The starting design is a 120-residue nanobody (VHH) modelled against a tail fiber assembly protein from Gammaproteobacteria. Every structure and binding outcome here is computed, and none is measured.

Target sequence: MKKPEFIEGLHPIIKWAEIRKYRDHLISETDWTQMPDAPLSSAQKTEFANYRQALRDVPNNAGDPDDVEWPEKPAI

Starting nanobody: EVQLVESGGGVVQPGGSLRLSCAASGFTISGRDMYWYRQAAGIERELIAAIFDRDETDYVDSVKGRFTISRDNSENTMYLQMNSLRAEDTGLYYCATPDEALKSPLDLYWGQGTLVTVSS

Modelled complex:
């Protein structure tokens, strides 16, 4: 799934739906990092937990869907 | 072939209720974004309600609190419950869904529309 890019004239309701879909996709890509036996240090697990929380907060961080900024995924 | 068929429109008094149906064929509505639009005479079609892939819903301010969008995946049918109807709600009501092959939310499949008349 790709980062949303919006053409002019798209209704904000539809834009926010695309943002939430991409947010959920990014969260799901990192589900493995929260498994008890993931091959990650405690610090790495915390970095991904923080990233996932930042993703959950994305719809609240901008009033305009065109102004959404995406958190950076931690490096492994 | 993708097809959407609306039904349930009619004449109703102000303050009354109607439930519209949108029967889908040629695709499964489960997990798919679906919309209700309406068109009053002399005006462009306007989005009024949306249901998204995880059954989250959203509404324009003019219908929020009065209209409820829902779907029944086992019947492959979307609904619009309209309560507290007003004269300004009169118009043709269309269901719509994005054409996933064209990958544009502006490229919609449309139903034929069902007429709602709110008249005292």
């Amino acid at each position: 799934m790709k980062k949303p890019e919006f053409i002019e004239g798209l209704h904000p309701i539809i834009k926010w739906a695309e943002i939430r879909k991409y947010r959920d996709h990014l969260i799901s890509e990192t589900d493995w990092t929260q498994m008890p036996d993931a091959p990650l240090s405690s610090a790495q697990k915390t970095e991904f937990a923080n990233y996932r929380q930042a993703l959950r907060d994305v719809p609240n961080n901008a009033g305009d869907p065109d102004d959404v900024e995406w958190p950076e995924k931690p490096a492994i | 072939e993708v097809q959407l068929v609306e039904s349930g429109g009619g004449v109703v008094q102000p303050g009354g209720s109607l439930r519209l149906s949108c029967a889908a064929s040629g695709f499964t509505i489960s997990g798919r974004d679906m919309y209700w639009y309406r068109q009053a005479a002399g005006i462009e079609r306007e989005l009024i309600a949306a249901i998204f892939d995880r059954d989250e819903t959203d509404y324009v301010d003019s219908v929020k609190g009065r209209f409820t969008i829902s779907r029944d995946n086992s019947e492959n049918t979307m609904y619009l419950q309209m309560n507290s109807l007003r004269a300004e709600d009169t118009g043709l009501y269309y269901c719509a869904t994005p054409d996933e092959a064209l990958k544009s939310p502006l490229d919609l499949y449309w139903g034929q529309g069902t007429l709602v008349t709110v008249s005292s």

Residues are numbered sequentially along each chain, not by an antibody scheme. The nanobody sits on a mostly helical site near the target's N-terminus. On the hydrophobic side, its framework L47 rests on target H11 and I13, Y35 in CDR1 on I14, and F52 and D58 in CDR2 on A17 and I13 respectively. In CDR3, P105 covers target L10 and I14, and L106 covers I7 and L10. On the charged side, binder D33, R54 and E56 form salt bridges with target K21, D24 and R20 respectively.

Each round mutates the parent sequence, meaning the best nanobody so far.

## Round 1: D58M

Binder D58 in CDR2 lies against target I13. How does D58M affect the thermodynamic favourability of binding?

It is predicted to go down, and the parent sequence stays. Methionine seems a natural partner for isoleucine, but the variant has no reliable pose to explain the loss.

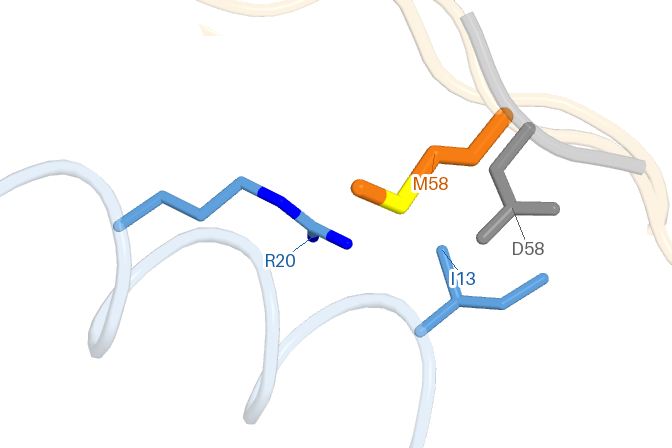
D58M beside target I13 and R20, with the old side chain gray, the new one orange and target residues blue. Dashes in these pictures mark polar contacts in a single prediction; the description keeps to bonds found in a majority of the models.

## Round 2: K103R

Binder K103 in CDR3 makes no consistent contact with the target. Should K103R be considered a gain-of-binding variant?

No, predicted binding is about the same, and the mutation is not kept. Arginine preserves the charge and also finds no steady partner.

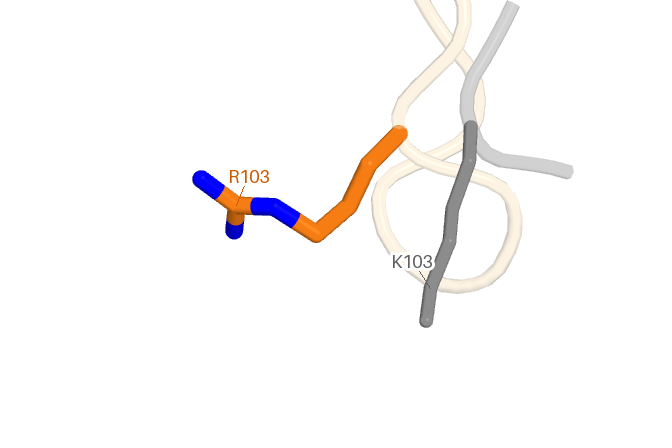
K103R, with no target residue near enough to draw.

## Round 3: D33G/Y35F

In CDR1, D33 pairs with target K21 near the like-charged E18, while Y35 rests on target I14. Is D33G/Y35F neutral as far as binding goes?

No, it is predicted to be detrimental and is dropped. The variant cannot be placed with confidence. Glycine may loosen the loop, or the tyrosine hydroxyl may matter, but the effects cannot be separated.

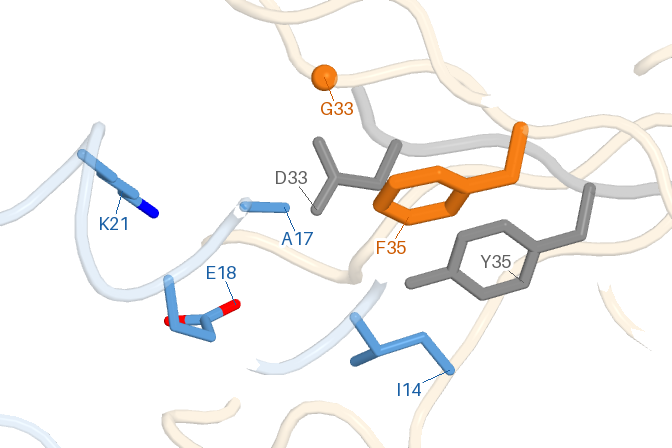
D33G/Y35F with target I14, A17, E18 and K21.

## Round 4: E56K

Binder E56 in CDR2 forms a salt bridge with target R20. What is the expected outcome of E56K?

Binding is likely comparable to that of the parent sequence, which stays. K56 has no steady contact and binder R54 loses its bridge to target D24, while binder V60 gains contact with target H11. Tolerance of a charge reversal suggests that the E56 bridge contributes little.

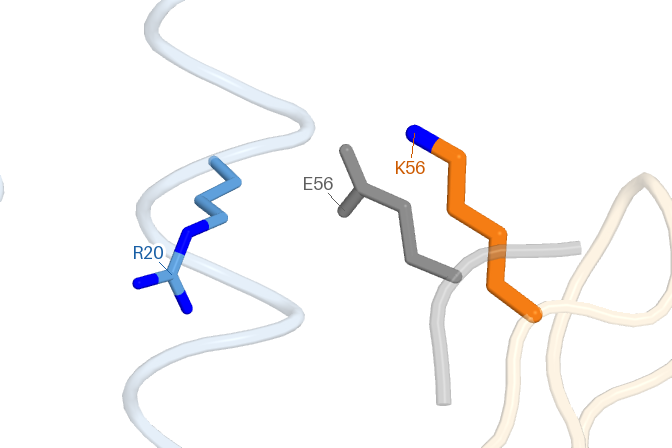
E56K beside target R20.

## Round 5: A50L/P105Y

A50 in CDR2 grazes target I13, and P105 in CDR3 covers target L10 and I14. What does A50L/P105Y do to the favourability of binding?

It goes down in the prediction, so neither mutation is kept. No dependable pose emerges. Both replacements are larger and may crowd the hydrophobic patch, though either could be responsible.

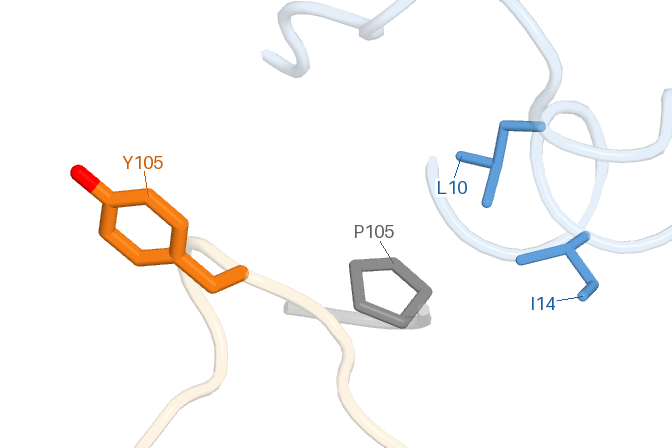
P105Y laid onto the earlier design's pose, with target L10 and I14.

## Round 6: Y59Q

Binder Y59 in CDR2 only brushes target I13. Does Y59Q count as a gain-of-binding variant?

No, it is modelled as neutral, and the parent sequence stands. Glutamine brushes I13 just as lightly, so the aromatic ring appears to add little to the interface.

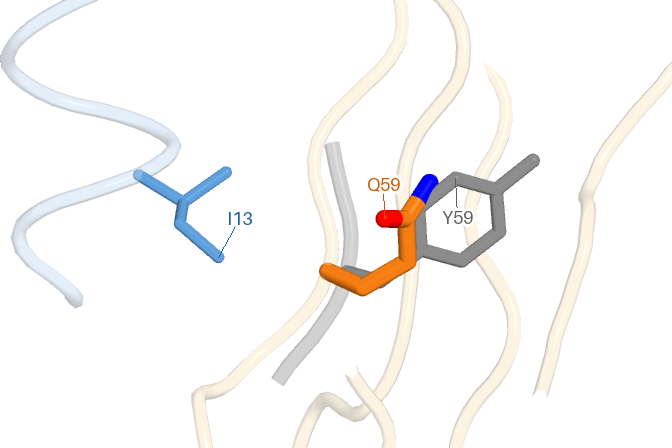
Y59Q beside target I13.

## Round 7: D53S

Binder D53 in CDR2 makes only glancing contact with target K21. Is D53S a neutral change for binding?

No, it is predicted to be beneficial and enters the parent sequence. S53 hydrogen-bonds to target D24, probably a better match than one acid near another. Binder R54 now packs against D24, though close to the like-charged target R23, and binder E56 packs against target R20. Binder D33 is no longer close to target E18, and L106 leaves target I7.

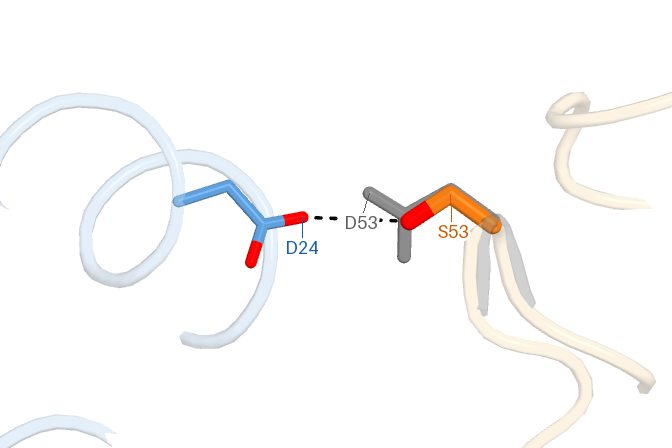
D53S with target D24, the old binder laid onto the new pose.

## Round 8: R54D

Binder R54 in CDR2 packs and pairs with target D24 but lies near the positive R23. How is R54D expected to compare with the parent sequence?

Binding is likely similar, so R54 stays. D54 lies against target R20 and bridges to R20 and R23, while binder E56 loses its bridges to both. The new interactions seem to replace old ones with little net gain.

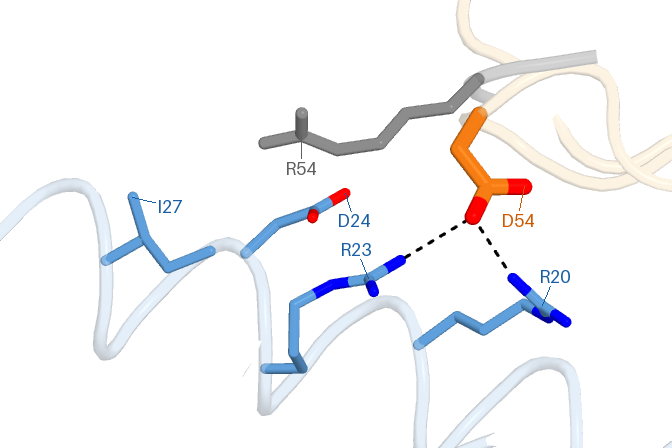
R54D among target R20, R23, D24 and I27.

## Round 9: S53D/L108H

Binder S53 hydrogen-bonds to target D24, while L108 in CDR3 has no regular partner. How does the favourability of binding respond to S53D/L108H?

It is predicted to fall sharply, and the pair is discarded. There is no trustworthy pose. Restoring aspartate presumably undoes the gain of round 7, but L108H may add a cost of its own.

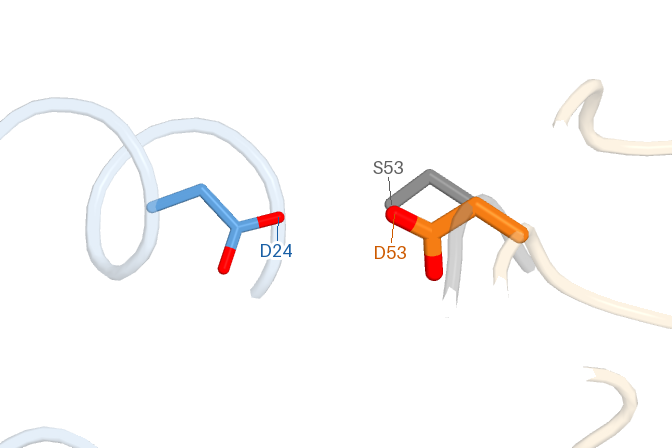
S53D beside target D24.

## Round 10: R54D/D58M

Binder R54 pairs with target D24 near R23, and binder D58 rests on target I13. Should R54D/D58M be considered a gain-of-binding variant?

Yes, it is predicted to gain binding, and both mutations join D53S in the parent sequence. M58 lies across target I13 and W16. D54 takes over the bridges to target R20 and R23 from E56, despite the nearby acid D24. Binder P105 gains contact with target L10, S53 loses its hydrogen bond, and D33 is again near target E18.

R54D alone is neutral in round 8, so methionine appears to help here, probably by covering more hydrophobic surface. Yet D58M is detrimental in round 1, which suggests that its value depends on the neighbouring CDR2 residues.

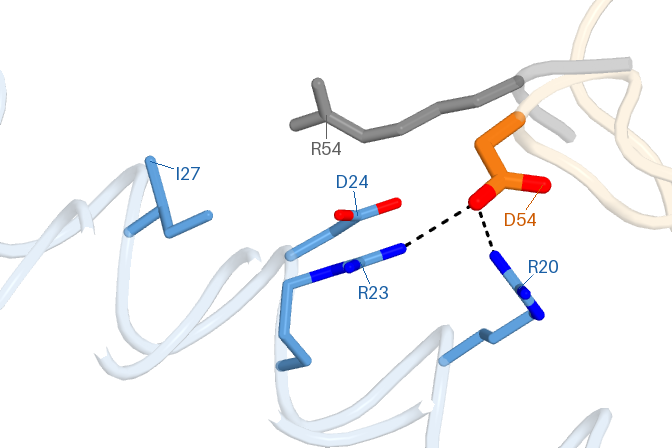
R54D with target R20, R23, D24 and I27.

## Round 11: M58V

Binder M58 spans target I13 and W16. Is M58V neutral for binding?

No, it is predicted to be strongly detrimental, and methionine stays. The variant finds no convincing placement. Valine is short and branches next to the backbone, so it may fail to reach across this surface.

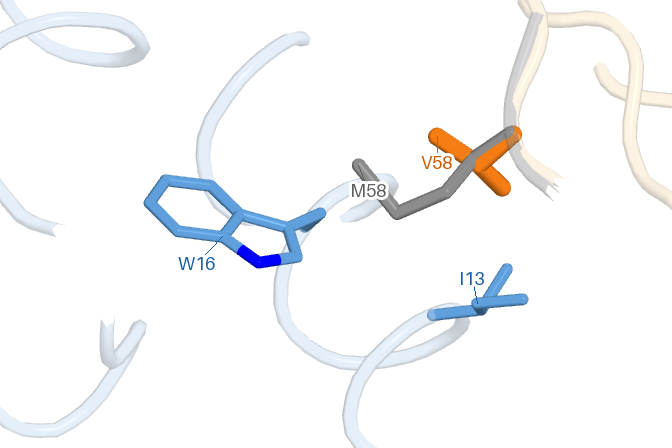
M58V laid onto the earlier design's pose, with target I13 and W16.

## Round 12: M58L

The parent sequence again offers M58 to target I13 and W16. What binding outcome is expected from M58L?

Binding is likely impaired, and the mutation is dropped. Leucine still touches both residues, but binder D33 loses its bridge to target K21 and its proximity to E18, and D54 stops packing against target R20. A branched side chain may seat the nanobody differently from flexible methionine.

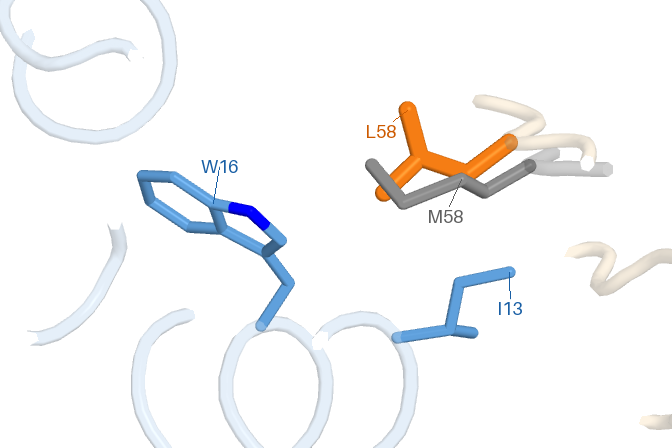
M58L against target I13 and W16.

## Round 13: P105L/L106T

In CDR3, P105 contacts target L10, I14 and E18, and L106 contacts target L10. How does P105L/L106T affect the favourability of binding?

The computed favourability goes down, leaving the parent sequence unchanged. L105 lies along target I14, A17, E18 and K21, T106 has no steady contact, and binder D54 stops packing against target R20. Neither mutated residue covers L10, a plausible cost that cannot be assigned to just one of them.

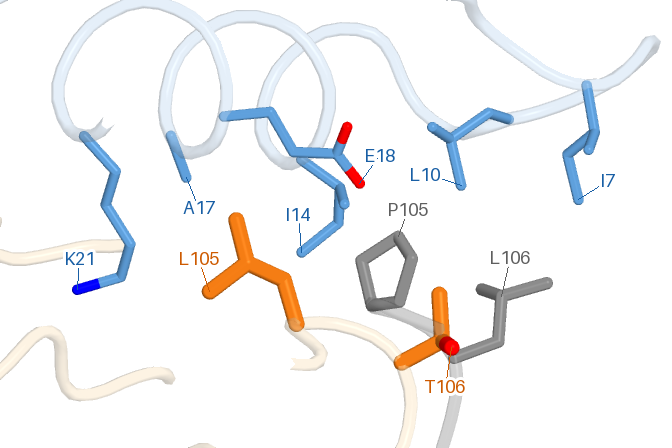
P105L/L106T with target I7, L10, I14, A17, E18 and K21.

## Round 14: D54Y

Binder D54 bridges to target R20 and R23, close to D24. Is D54Y a gain-of-binding variant?

No, a large loss of binding is predicted, and D54 stays. Tyrosine finds no steady partner and the pose shifts: binder F52 leaves target W16 and R20, E56 also leaves R20, and L106 meets target F6. Since arginine and aspartate both form salt bridges from position 54, a charged anchor there may hold CDR2 in place.

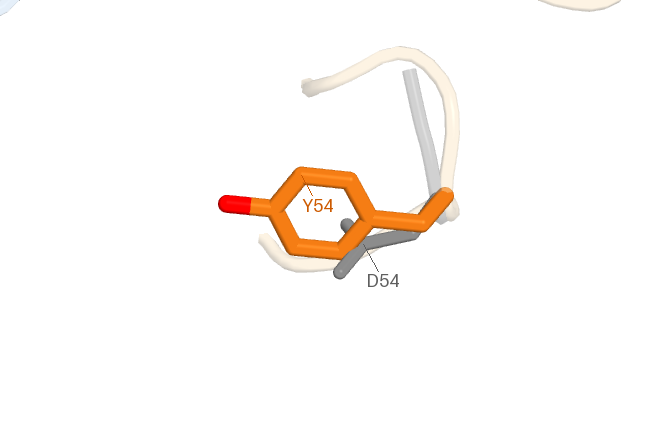
D54Y with the old binder laid onto the new pose and no target residue near enough to draw.

## Round 15: M58V/P105L

Binder M58 covers target I13 and W16, and P105 covers target L10, I14 and E18. Is M58V/P105L neutral as far as binding goes?

No, it is modelled as highly detrimental and is set aside. Its pose is uncertain. M58V alone gives a large loss, so this pair says little about P105L.

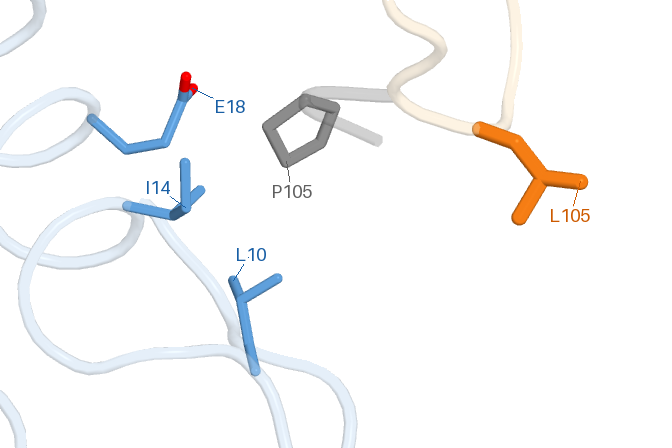
P105L laid onto the earlier design's pose, with target L10, I14 and E18.

## Round 16: P105K

Binder P105 touches target L10 and I14 as well as the acidic E18. How should P105K compare with the parent sequence?

Binding is likely much impaired, so proline stays. Lysine forms a salt bridge with E18 but gives up L10 and I14 and approaches the positive target K21. The bridge apparently cannot replace the hydrophobic contact, and the loop may also miss proline's rigidity.

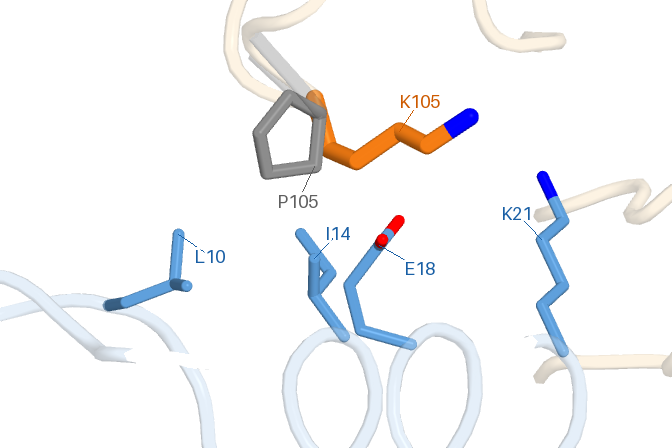
P105K among target L10, I14, E18 and K21.

## Round 17: D33S

Binder D33 in CDR1 pairs with target K21 while lying near the negative E18. How does D33S affect the thermodynamic favourability of binding?

It is predicted to go up, and D33S enters the parent sequence. S33 merely grazes target A17, binder S53 regains its hydrogen bond to target D24, and E56 stops packing against target R20. Relief of repulsion from E18, along with the restored bond, probably outweighs the lost salt bridge.

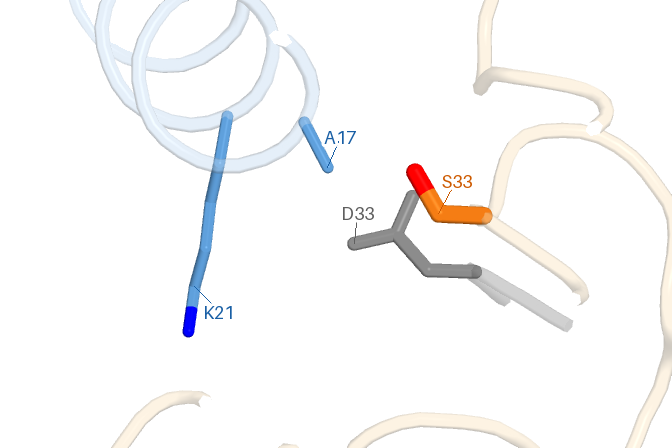
D33S beside target A17 and K21.

## Round 18: S30R

Binder S30 in CDR1 has no lasting contact with the target. Should S30R be considered a gain-of-binding variant?

No, predicted binding is about level, and S30 stays. Arginine finds no steady partner either, suggesting that this position lies outside the interface.

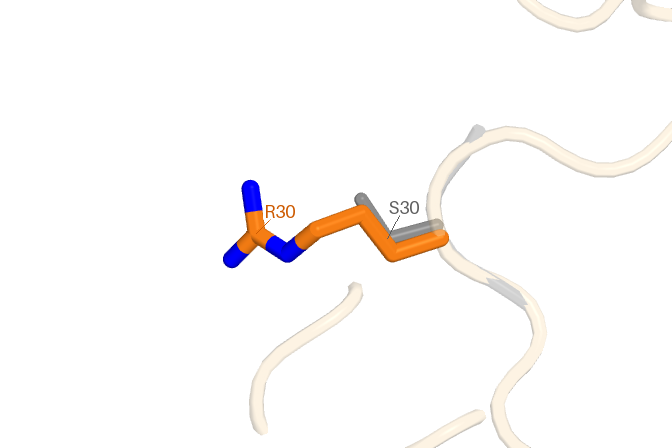
S30R, with no target residue close enough to show.

## The final design

The best design carries D33S/D53S/R54D/D58M and is predicted to bind far better than the start, with a confidently modelled interface.

Final nanobody: EVQLVESGGGVVQPGGSLRLSCAASGFTISGRSMYWYRQAAGIERELIAAIFSDDETMYVDSVKGRFTISRDNSENTMYLQMNSLRAEDTGLYYCATPDEALKSPLDLYWGQGTLVTVSS

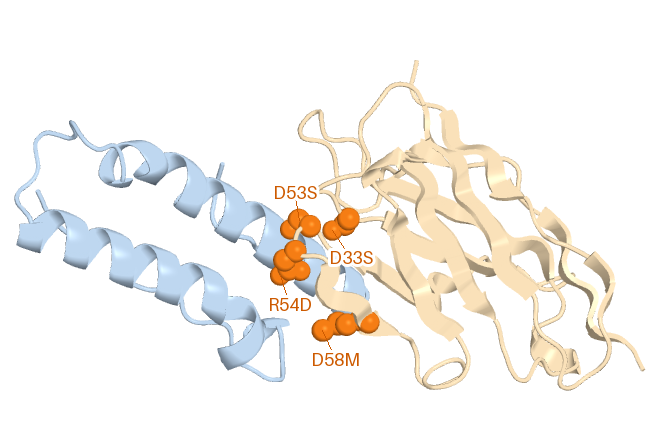
The whole final complex, with the target pale blue, the binder pale orange and side chains that differ from the start as orange spheres.

## What this target wants

The predictions favour close hydrophobic cover of the target from L10 to A17. Binder L47 lies on target H11, I13 and I14, Y35 on A17, F52 on I13, W16, A17 and R20, and L106 on L10, although none of these binder positions is tested alone. Proline is the favoured residue tried at 105, covering target L10, I14 and E18. With S53 and D54 in place, position 58 favours long, unbranched methionine across target I13 and W16.

At the charged end, the predictions favour small, neutral serines at binder 33 and 53, near target E18 and D24. Position 54 does best with a side chain that forms salt bridges, here aspartate facing target R20 and R23. The mutations tried at binder 30, 56, 59 and 103 make little difference.

The predictions argue against acids at binder 33 and 53, tyrosine at 54, valine or leucine at 58, and lysine at 105. A salt bridge on this surface appears worthwhile only when it outweighs nearby like charges and any packing it displaces.